Client: The target is an AMED_5909 family protein from Pseudonocardiaceae: MDERRPAAVWQDVQACQTLMQVHEALARLRPPKGADAARWVTYRRRSAAAYEQIADIDRGHHHEALYWAQRERTQANEIARHGVPKPGGSGAGQS

The starting antibody Fv, numbered sequentially along each chain, is: VH: EVKLLESGPGLVQPSQTLSLTCTVSGFSLTGYLVSWVRQPPGKGLEWIAAIFFDGDKYYNSALKSRLSINRDTSKSQVFLKMNSLQTEDTAIYFCTRLFAPDDSDYWGPGTMVTVSS VL: DIQMTQSPPSLSASLGDKVTITCQASQDVFFFLAWYQQKPGKAPRQLIRYADELTLGTPSRFSGSGSGRDFSFSISNVASEDIASYYCLQELFPVTFGAGTKLEIK

Computed backbone of the complex, before any changes:
Amino acid sequence: MDERRPAAVWQDVQACQTLMQVHEALARLRPPKGADAARWVTYRRRSAAAYEQIADIDRGHHHEALYWAQRERTQANEIARHGVPKPGGSGAGQS
Amino acid sequence: EVKLLESGPGLVQPSQTLSLTCTVSGFSLTGYLVSWVRQPPGKGLEWIAAIFFDGDKYYNSALKSRLSINRDTSKSQVFLKMNSLQTEDTAIYFCTRLFAPDDSDYWGPGTMVTVSS
Amino acid sequence: DIQMTQSPPSLSASLGDKVTITCQASQDVFFFLAWYQQKPGKAPRQLIRYADELTLGTPSRFSGSGSGRDFSFSISNVASEDIASYYCLQELFPVTFGAGTKLEIK
């Protein structure tokens, strides 16, 4: 158990008890700049799930956690449809 | 087209209560967070309050005891009240739709509020 | 609330210069930091989100970097249209702006 390094880190997110702990854990898991769309979509969707879960654990931050979940899920859907925006180009925003 | 438009009294006296209205169009208040941001003349931006899509509220902690944010979703309006006005509350007050799930960023043109005796 | 210390408060540059503005948070904000540009008499405009991601329509001569508590914003090849005030904003609620940096062209 816990021998997979990416899975072990995501399992640490599931163990969080506060919204701030989720923010910190997700920051450590953030894909590197230049990662492809599939990696970003996976990250965003798993982040949304983590925020949804913490909303019922860290009850004092329930509504804020749901806001972050919605934001992550929306951004995942935008990347899935339009790809990762490129800096400095004429690339479309994900809105 | 997303728009936000502030309205307010312009000139008020110290100790009075400021009442501002933001009228929005092009989106539903039940889907988006709306914030108030102010800027004293020649000075920087200060975030002061937000009302979330579900009606939950956040305030700048230094101002919280004097602030109240509310909304009427059926009229697409957000209201800000600030009690016990002082001259340092003189600022342009912006209604904003920041922090949207799609990262869109909309500002009203702002309304000037002058607190002067 | 998380305090943002922005430096410098003002900056004078020649056309074509590279300029750098910094923000320091009083506690960890991870990557939840944006940069705003405000031209005189106008509402602010977001240039950068998530510390280093340019928004749609932001020229590539603008850049951001940093994470945690320490963040930088740079303009390479400064142009006359860059005359503005620049603000960082940390996005963990309650959110807070830095005090701003006024950029002038000498």

Consultant: All structures and binding changes here are computed predictions, not measurements.

Client: Take VL Phe30→Pro/Tyr50→Lys. Phe30, in CDR-L1, lies against target Met20, His23, Glu24 and Ala27. Tyr50, in CDR-L2, hydrogen-bonds to target Arg30, Arg71 and Gln75. Stronger or weaker than the starting template?

Consultant: Predicted weaker, so the template stays. Pro30 loses His23, and Lys50 gives up those hydrogen bonds while bringing positive charge near target Arg44 and Arg71. Either could outweigh a new backbone hydrogen bond between VL Phe93 and target Glu64.

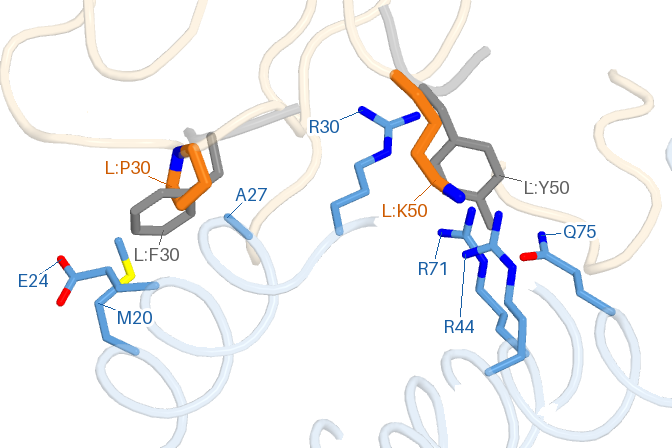
VL Phe30→Pro/Tyr50→Lys near target Met20, Glu24, Arg44 and Arg71, with old side chains gray, new ones orange and target residues blue. The close-ups each come from a single predicted structure, whose polar contacts are dashed; only those that persist from model to model count as bonds in the text.

Client: In VH Asp103→Leu/VL Leu56→Val/Glu91→Trp, Asp103 grazes target Gln75, Leu56 rests on target Gly91 and Ala92, and Glu91 salt-bridges target Arg71. Worth synthesizing for tighter binding?

Consultant: No, predicted binding is far worse, with no reliable placement on the target. Swapping two acids for hydrophobic residues may suit this polar patch poorly, but no single mutation can be blamed.

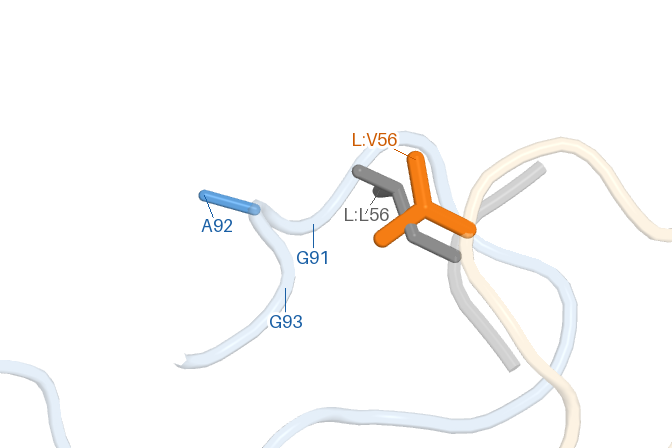
VL Leu56→Val, overlaid on the template's pose, beside target Gly91, Ala92 and Gly93.

Client: Consider VH Phe52→Leu/VL Phe31→Pro/Leu92→Lys. Phe52 contacts target Glu64 and Tyr67, Phe31 meets target Ala27 and Arg30, and Leu92 meets target Met20 and His23. Upgrade or downgrade?

Consultant: A large predicted downgrade, without a dependable binding mode. Proline might distort CDR-L1, or lysine might put charge into a hydrophobic contact.

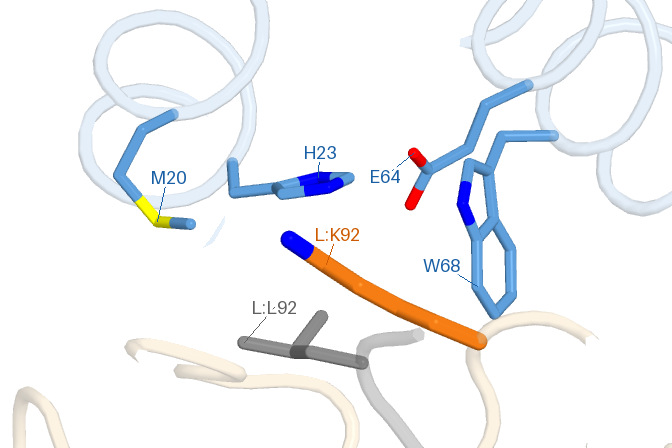
VL Leu92→Lys with target Met20, His23, Glu64 and Trp68.

Client: VL Leu54→Ile changes a CDR-L2 residue resting on target Pro87. Stronger or weaker?

Consultant: Neither; predicted binding is about equal, and the template stays. Ile54 has no lasting contact, while VL Asp52 gains a backbone hydrogen bond to target Lys33. The contact with the Pro87 loop seems dispensable.

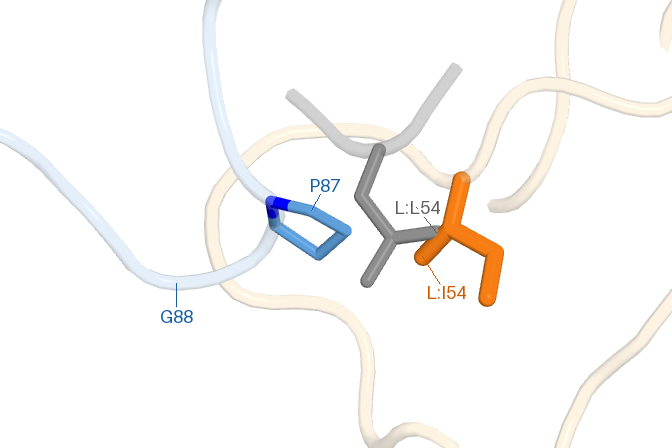
VL Leu54→Ile beside target Pro87 and Gly88.

Client: VL Phe30→Met replaces the ring lying across target Met20, His23, Glu24 and Ala27. Worth making?

Consultant: No, it is expected to bind far worse, and its placement is uncertain. This mutation stands alone, so the position matters. A flexible chain may cover that helix less well than a flat ring, though why the proline-containing design suffers less is unclear.

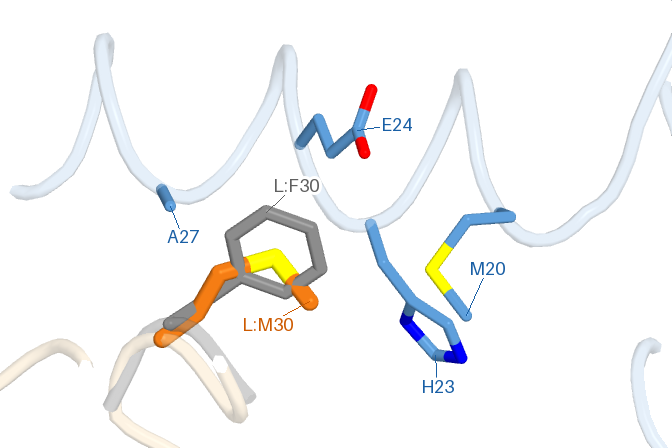
VL Phe30→Met against target Met20, His23, Glu24 and Ala27.

Client: VL Leu54→Arg/Glu91→Pro changes the residues touching target Pro87 and salt-bridging target Arg71. Upgrade or downgrade?

Consultant: A sideways move in the predictions, so neither is kept. Arg54 finds no stable partner, and Pro91 only brushes target Trp68. VH Phe99 gains a backbone hydrogen bond to Arg71, VL Asp52 switches from target Arg30 to Lys33, VL Tyr50 loses its Arg30 bond, and VL Asp28 nears the like-charged target Glu24. Gains and losses may cancel, and the Glu91 salt bridge appears replaceable.

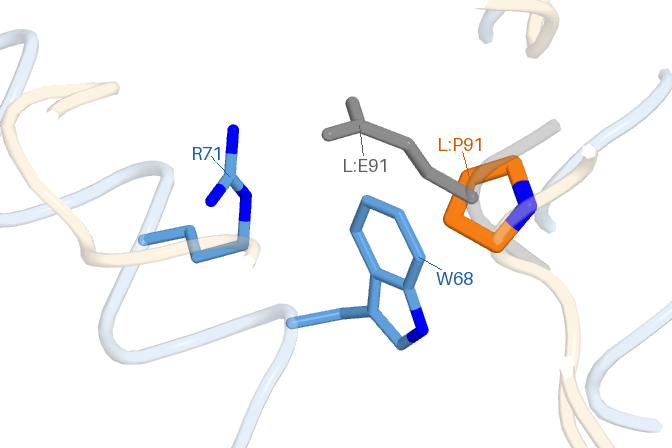
VL Glu91→Pro near target Trp68 and Arg71.

Client: In VH Asp54→Ala/VL Leu92→Tyr, Asp54 hydrogen-bonds to target His63, and Leu92 sits against target Met20 and His23. Stronger or weaker?

Consultant: Much weaker by prediction, with no trustworthy pose. Alanine's side chain cannot make that hydrogen bond, and tyrosine may crowd leucine's site. Either could be responsible.

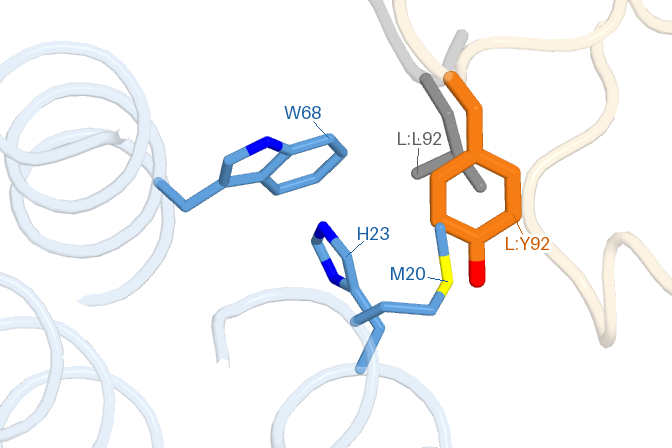
VL Leu92→Tyr with target Met20, His23 and Trp68.

Client: Take VH Gly31→Ser/Tyr58→Arg/VL Thr55→Ala. Gly31 skims target Gln70, Tyr58 hydrogen-bonds to target Glu64, and Thr55 has no regular contact. Worth synthesizing?

Consultant: Likely yes; predicted binding improves, and this becomes the template. Ser31 makes a backbone hydrogen bond to Gln70, Arg58 salt-bridges Glu64 while still lying against it, and Ala55 stays uninvolved. Charge pairing and the added bond plausibly help, though their shares cannot be separated.

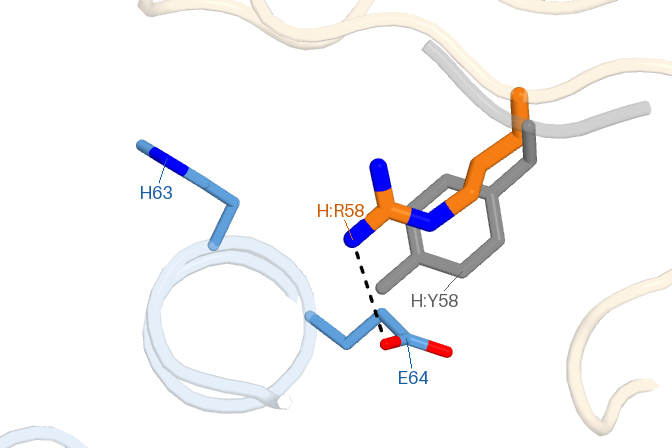
VH Tyr58→Arg beside target His63 and Glu64.

Client: In VH Phe52→His/VL Phe31→Trp/Leu92→Thr, Phe52 now touches target His63, Glu64 and Tyr67. Phe31 meets target Ala27 and Arg30, and Leu92 meets target Met20 and His23. Upgrade or downgrade?

Consultant: A steep computed downgrade, and the pose is unresolved. Two hydrophobic contacts become more polar while a third grows bulkier, and any of these could spoil the fit.

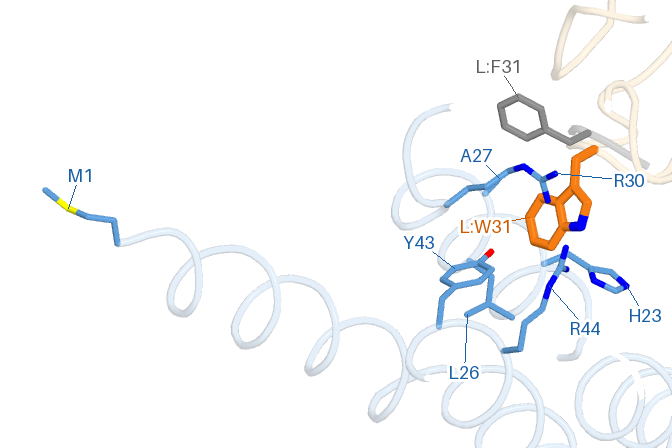
VL Phe31→Trp among target His23, Leu26, Ala27, Arg30, Tyr43 and Arg44.

Client: For VH Leu33→Phe/Pro101→Leu/VL Glu91→Asp, the old residues contact target Tyr67, Thr74 and Arg71, respectively. Stronger or weaker?

Consultant: Predicted weaker. All keep their partners, and Asp91 adds target Trp68 while retaining the salt bridge, so the contacts don't explain it. Losing proline might loosen CDR-H3.

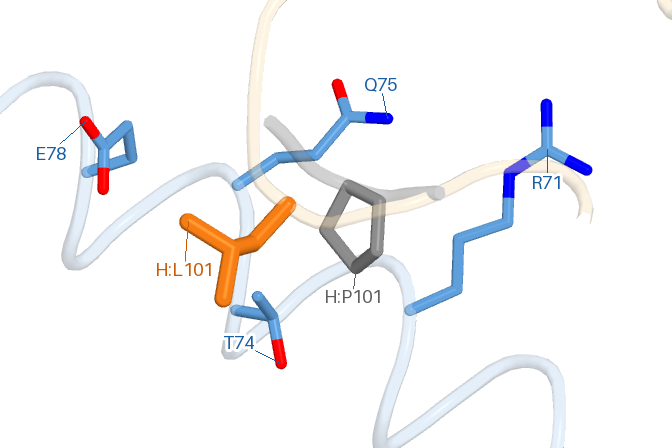
VH Pro101→Leu near target Arg71, Thr74, Gln75 and Glu78.

Client: Consider VH Phe99→Pro/VL Tyr50→Lys/Glu53→Asp. Phe99 only brushes target Tyr67 and Arg71 here, Tyr50 bonds to target Arg30, Arg71 and Gln75, and Glu53 salt-bridges target Arg30 and Arg44. Worth making?

Consultant: No, it is predicted to bind worse. Pro99 gains packing and a backbone hydrogen bond with Tyr67, and VH Asp102 takes over target Thr74 from VH Pro101. But Lys50 loses Arg71 and sits near Arg44, which the shorter Asp53 no longer reaches. Both Lys50 designs suggest that positive charge suits this spot poorly, though neither isolates it.

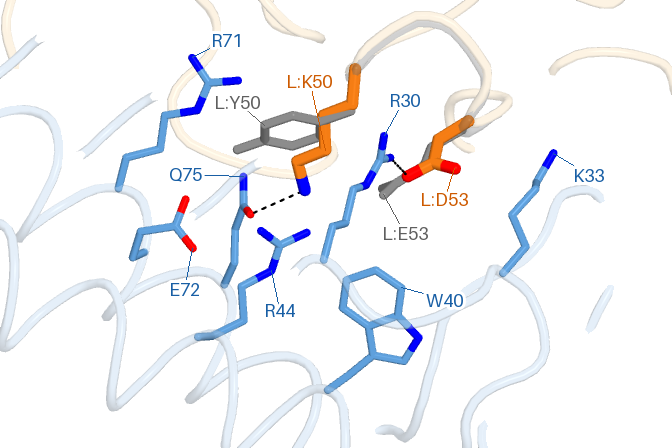
VL Tyr50→Lys/Glu53→Asp near target Arg30, Arg44, Arg71 and Gln75.

Client: In VH Tyr32→Thr/Asp56→Asn/VL Leu92→Trp, Tyr32 has no consistent contact, Asp56 leans on target His63, and Leu92 touches target Met20 and His23. Upgrade or downgrade?

Consultant: A large modelled downgrade that the contacts don't account for. Thr32 stays uninvolved, Asn56 adds a hydrogen bond to His63, and Trp92 keeps leucine's partners. Every design replacing Leu92 has fared far worse, which casts suspicion there, but each carries other mutations.

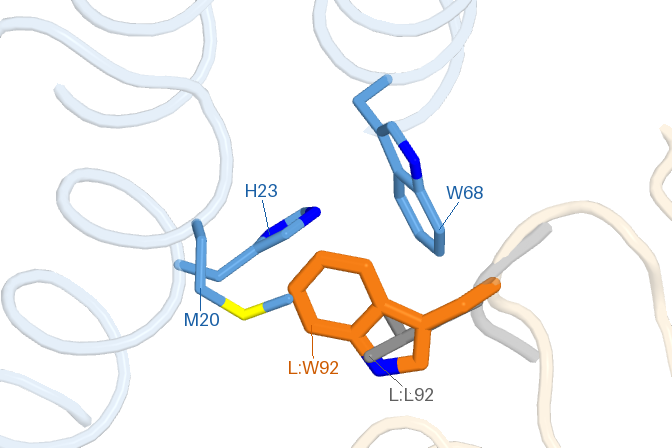
VL Leu92→Trp against target Met20, His23 and Trp68.

Client: VH Phe99→Met changes the CDR-H3 residue grazing target Tyr67 and Arg71. Stronger or weaker?

Consultant: Predicted stronger, making it the new template. Met99 nestles against Tyr67 and forms a backbone hydrogen bond with it. VL Tyr50 gains target Arg44 and Glu72, and VL Asp52 touches target Lys33. Shedding the bulky ring may let the loop settle closer. Pro99 makes similar contacts, so its companion mutations may have masked a benefit.

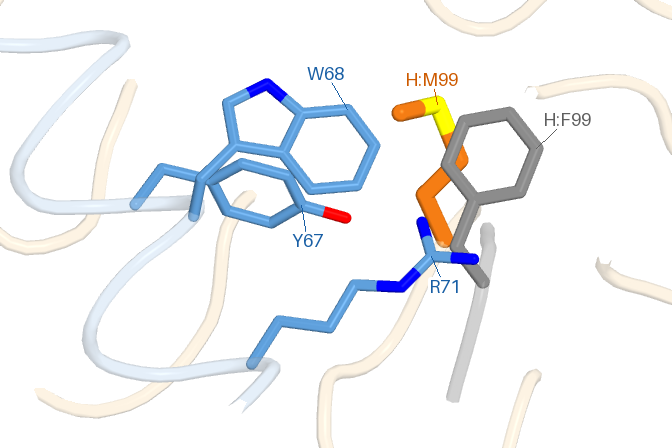
VH Phe99→Met with target Tyr67, Trp68 and Arg71.

Client: In VH Phe52→Leu/VL Val95→Pro, Phe52 touches target His63, Glu64 and Tyr67, while Val95 has no stable contact. Worth synthesizing?

Consultant: Likely yes; predicted binding improves, and both enter the template. Leu52 keeps only His63, Pro95 stays out of contact, and the recent VL Tyr50 and Asp52 gains disappear. However, VH Asp103 now salt-bridges target Arg71. A smaller side chain or a stiffer CDR-L3 may reseat the antibody. Leu52 is evidently tolerable here, so the VL mutations look likelier culprits in the earlier design containing it.

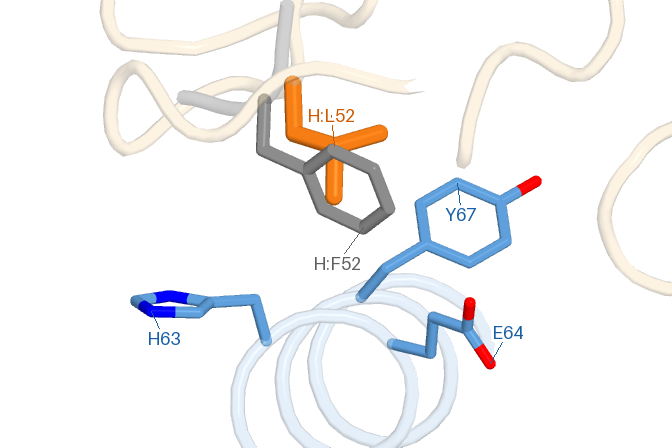
VH Phe52→Leu beside target His63, Glu64 and Tyr67.

Client: Take VH Phe53→Ile/VL Asp52→Gly/Glu53→Gly. Phe53 covers target Leu66, Tyr67 and Gln70, while the two acids now just skim target Lys33 and Pro85, respectively. Upgrade or downgrade?

Consultant: A large predicted downgrade. Ile53 merely grazes Gln70, and the glycines make no lasting contact. Lost aromatic packing is a plausible cause, though the glycines may also loosen CDR-L2 and remove useful negative charge.

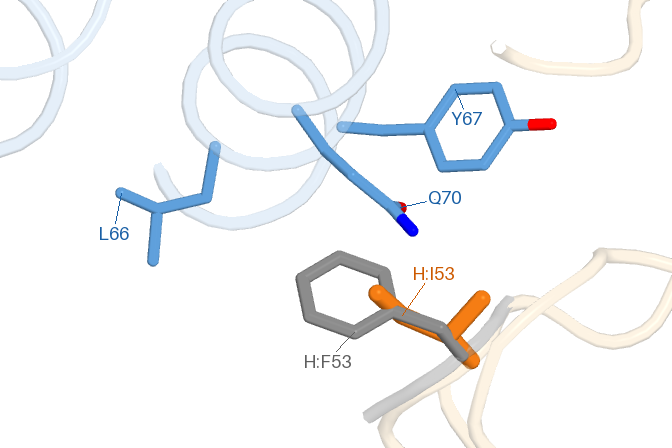
VH Phe53→Ile near target Leu66, Tyr67 and Gln70.

Client: In VL Phe32→Arg/Phe93→Val, Phe32 lies against target His23 and Trp68, and Phe93 against target Glu64 and Tyr67. Stronger or weaker?

Consultant: Predicted weaker. Arg32 keeps Trp68 and salt-bridges target Glu72, but loses His23 and approaches target Arg71, which VL Tyr50 stops packing against. Val93 keeps its partners and adds Trp68, and VL Leu92 regains target Met20. Repulsion and lost aromatic surface may outweigh these gains.

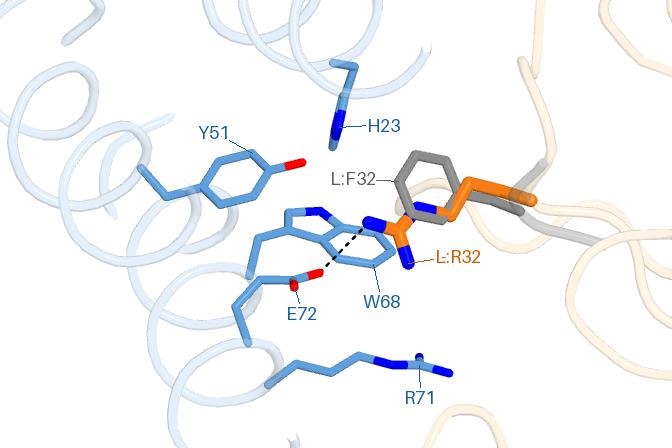
VL Phe32→Arg among target His23, Tyr51, Trp68, Arg71 and Glu72.

Client: Which design is best overall?

Consultant: The one carrying VH Gly31→Ser/Phe52→Leu/Tyr58→Arg/Phe99→Met and VL Thr55→Ala/Val95→Pro. It is predicted to bind far better than the start, with a confidently modelled interface. Its sequence is: VH: EVKLLESGPGLVQPSQTLSLTCTVSGFSLTSYLVSWVRQPPGKGLEWIAAILFDGDKRYNSALKSRLSINRDTSKSQVFLKMNSLQTEDTAIYFCTRLMAPDDSDYWGPGTMVTVSS VL: DIQMTQSPPSLSASLGDKVTITCQASQDVFFFLAWYQQKPGKAPRQLIRYADELALGTPSRFSGSGSGRDFSFSISNVASEDIASYYCLQELFPPTFGAGTKLEIK

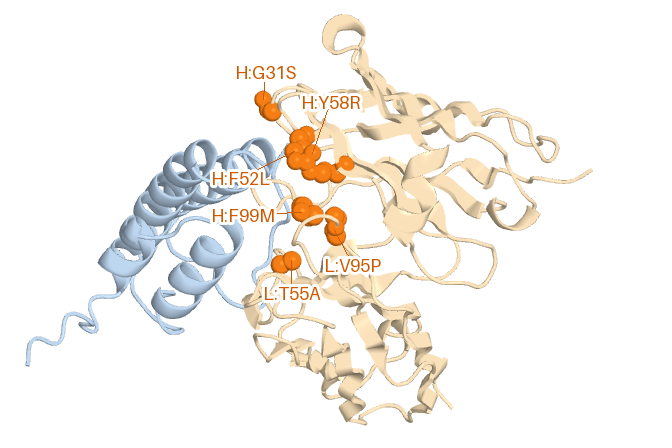
The final complex, with the target pale blue, the binder pale orange and side chains differing from the start as orange spheres.

Client: What does this target want from a binder?

Consultant: The predictions favor hydrophobic coverage of two helices, supported by well-placed polar partners. On the target helix spanning Met20 to Ala27, they favor phenylalanines at VL 30, 31 and 32 and leucine at VL 92, with Phe30 best supported. Around target Tyr67, they favor methionine at VH 99 and phenylalanines at VH 53 and VL 93.

Target His63 pairs with VH Leu52, Asp54 and Asp56, Glu64 with VH Arg58, and Gln70 with VH Ser31. Target Arg71 is served by VH Pro101, VL Tyr50 and the acids VH Asp103 and VL Glu91, though that last salt bridge and the VL Leu54 contact appear dispensable.

The predictions argue against positive charge near target Arg44 and Arg71, stripping the rings from VL Phe30 or VH Phe53, and replacing VL Leu92. Most of that evidence comes from combined mutations, so these preferences remain inferences.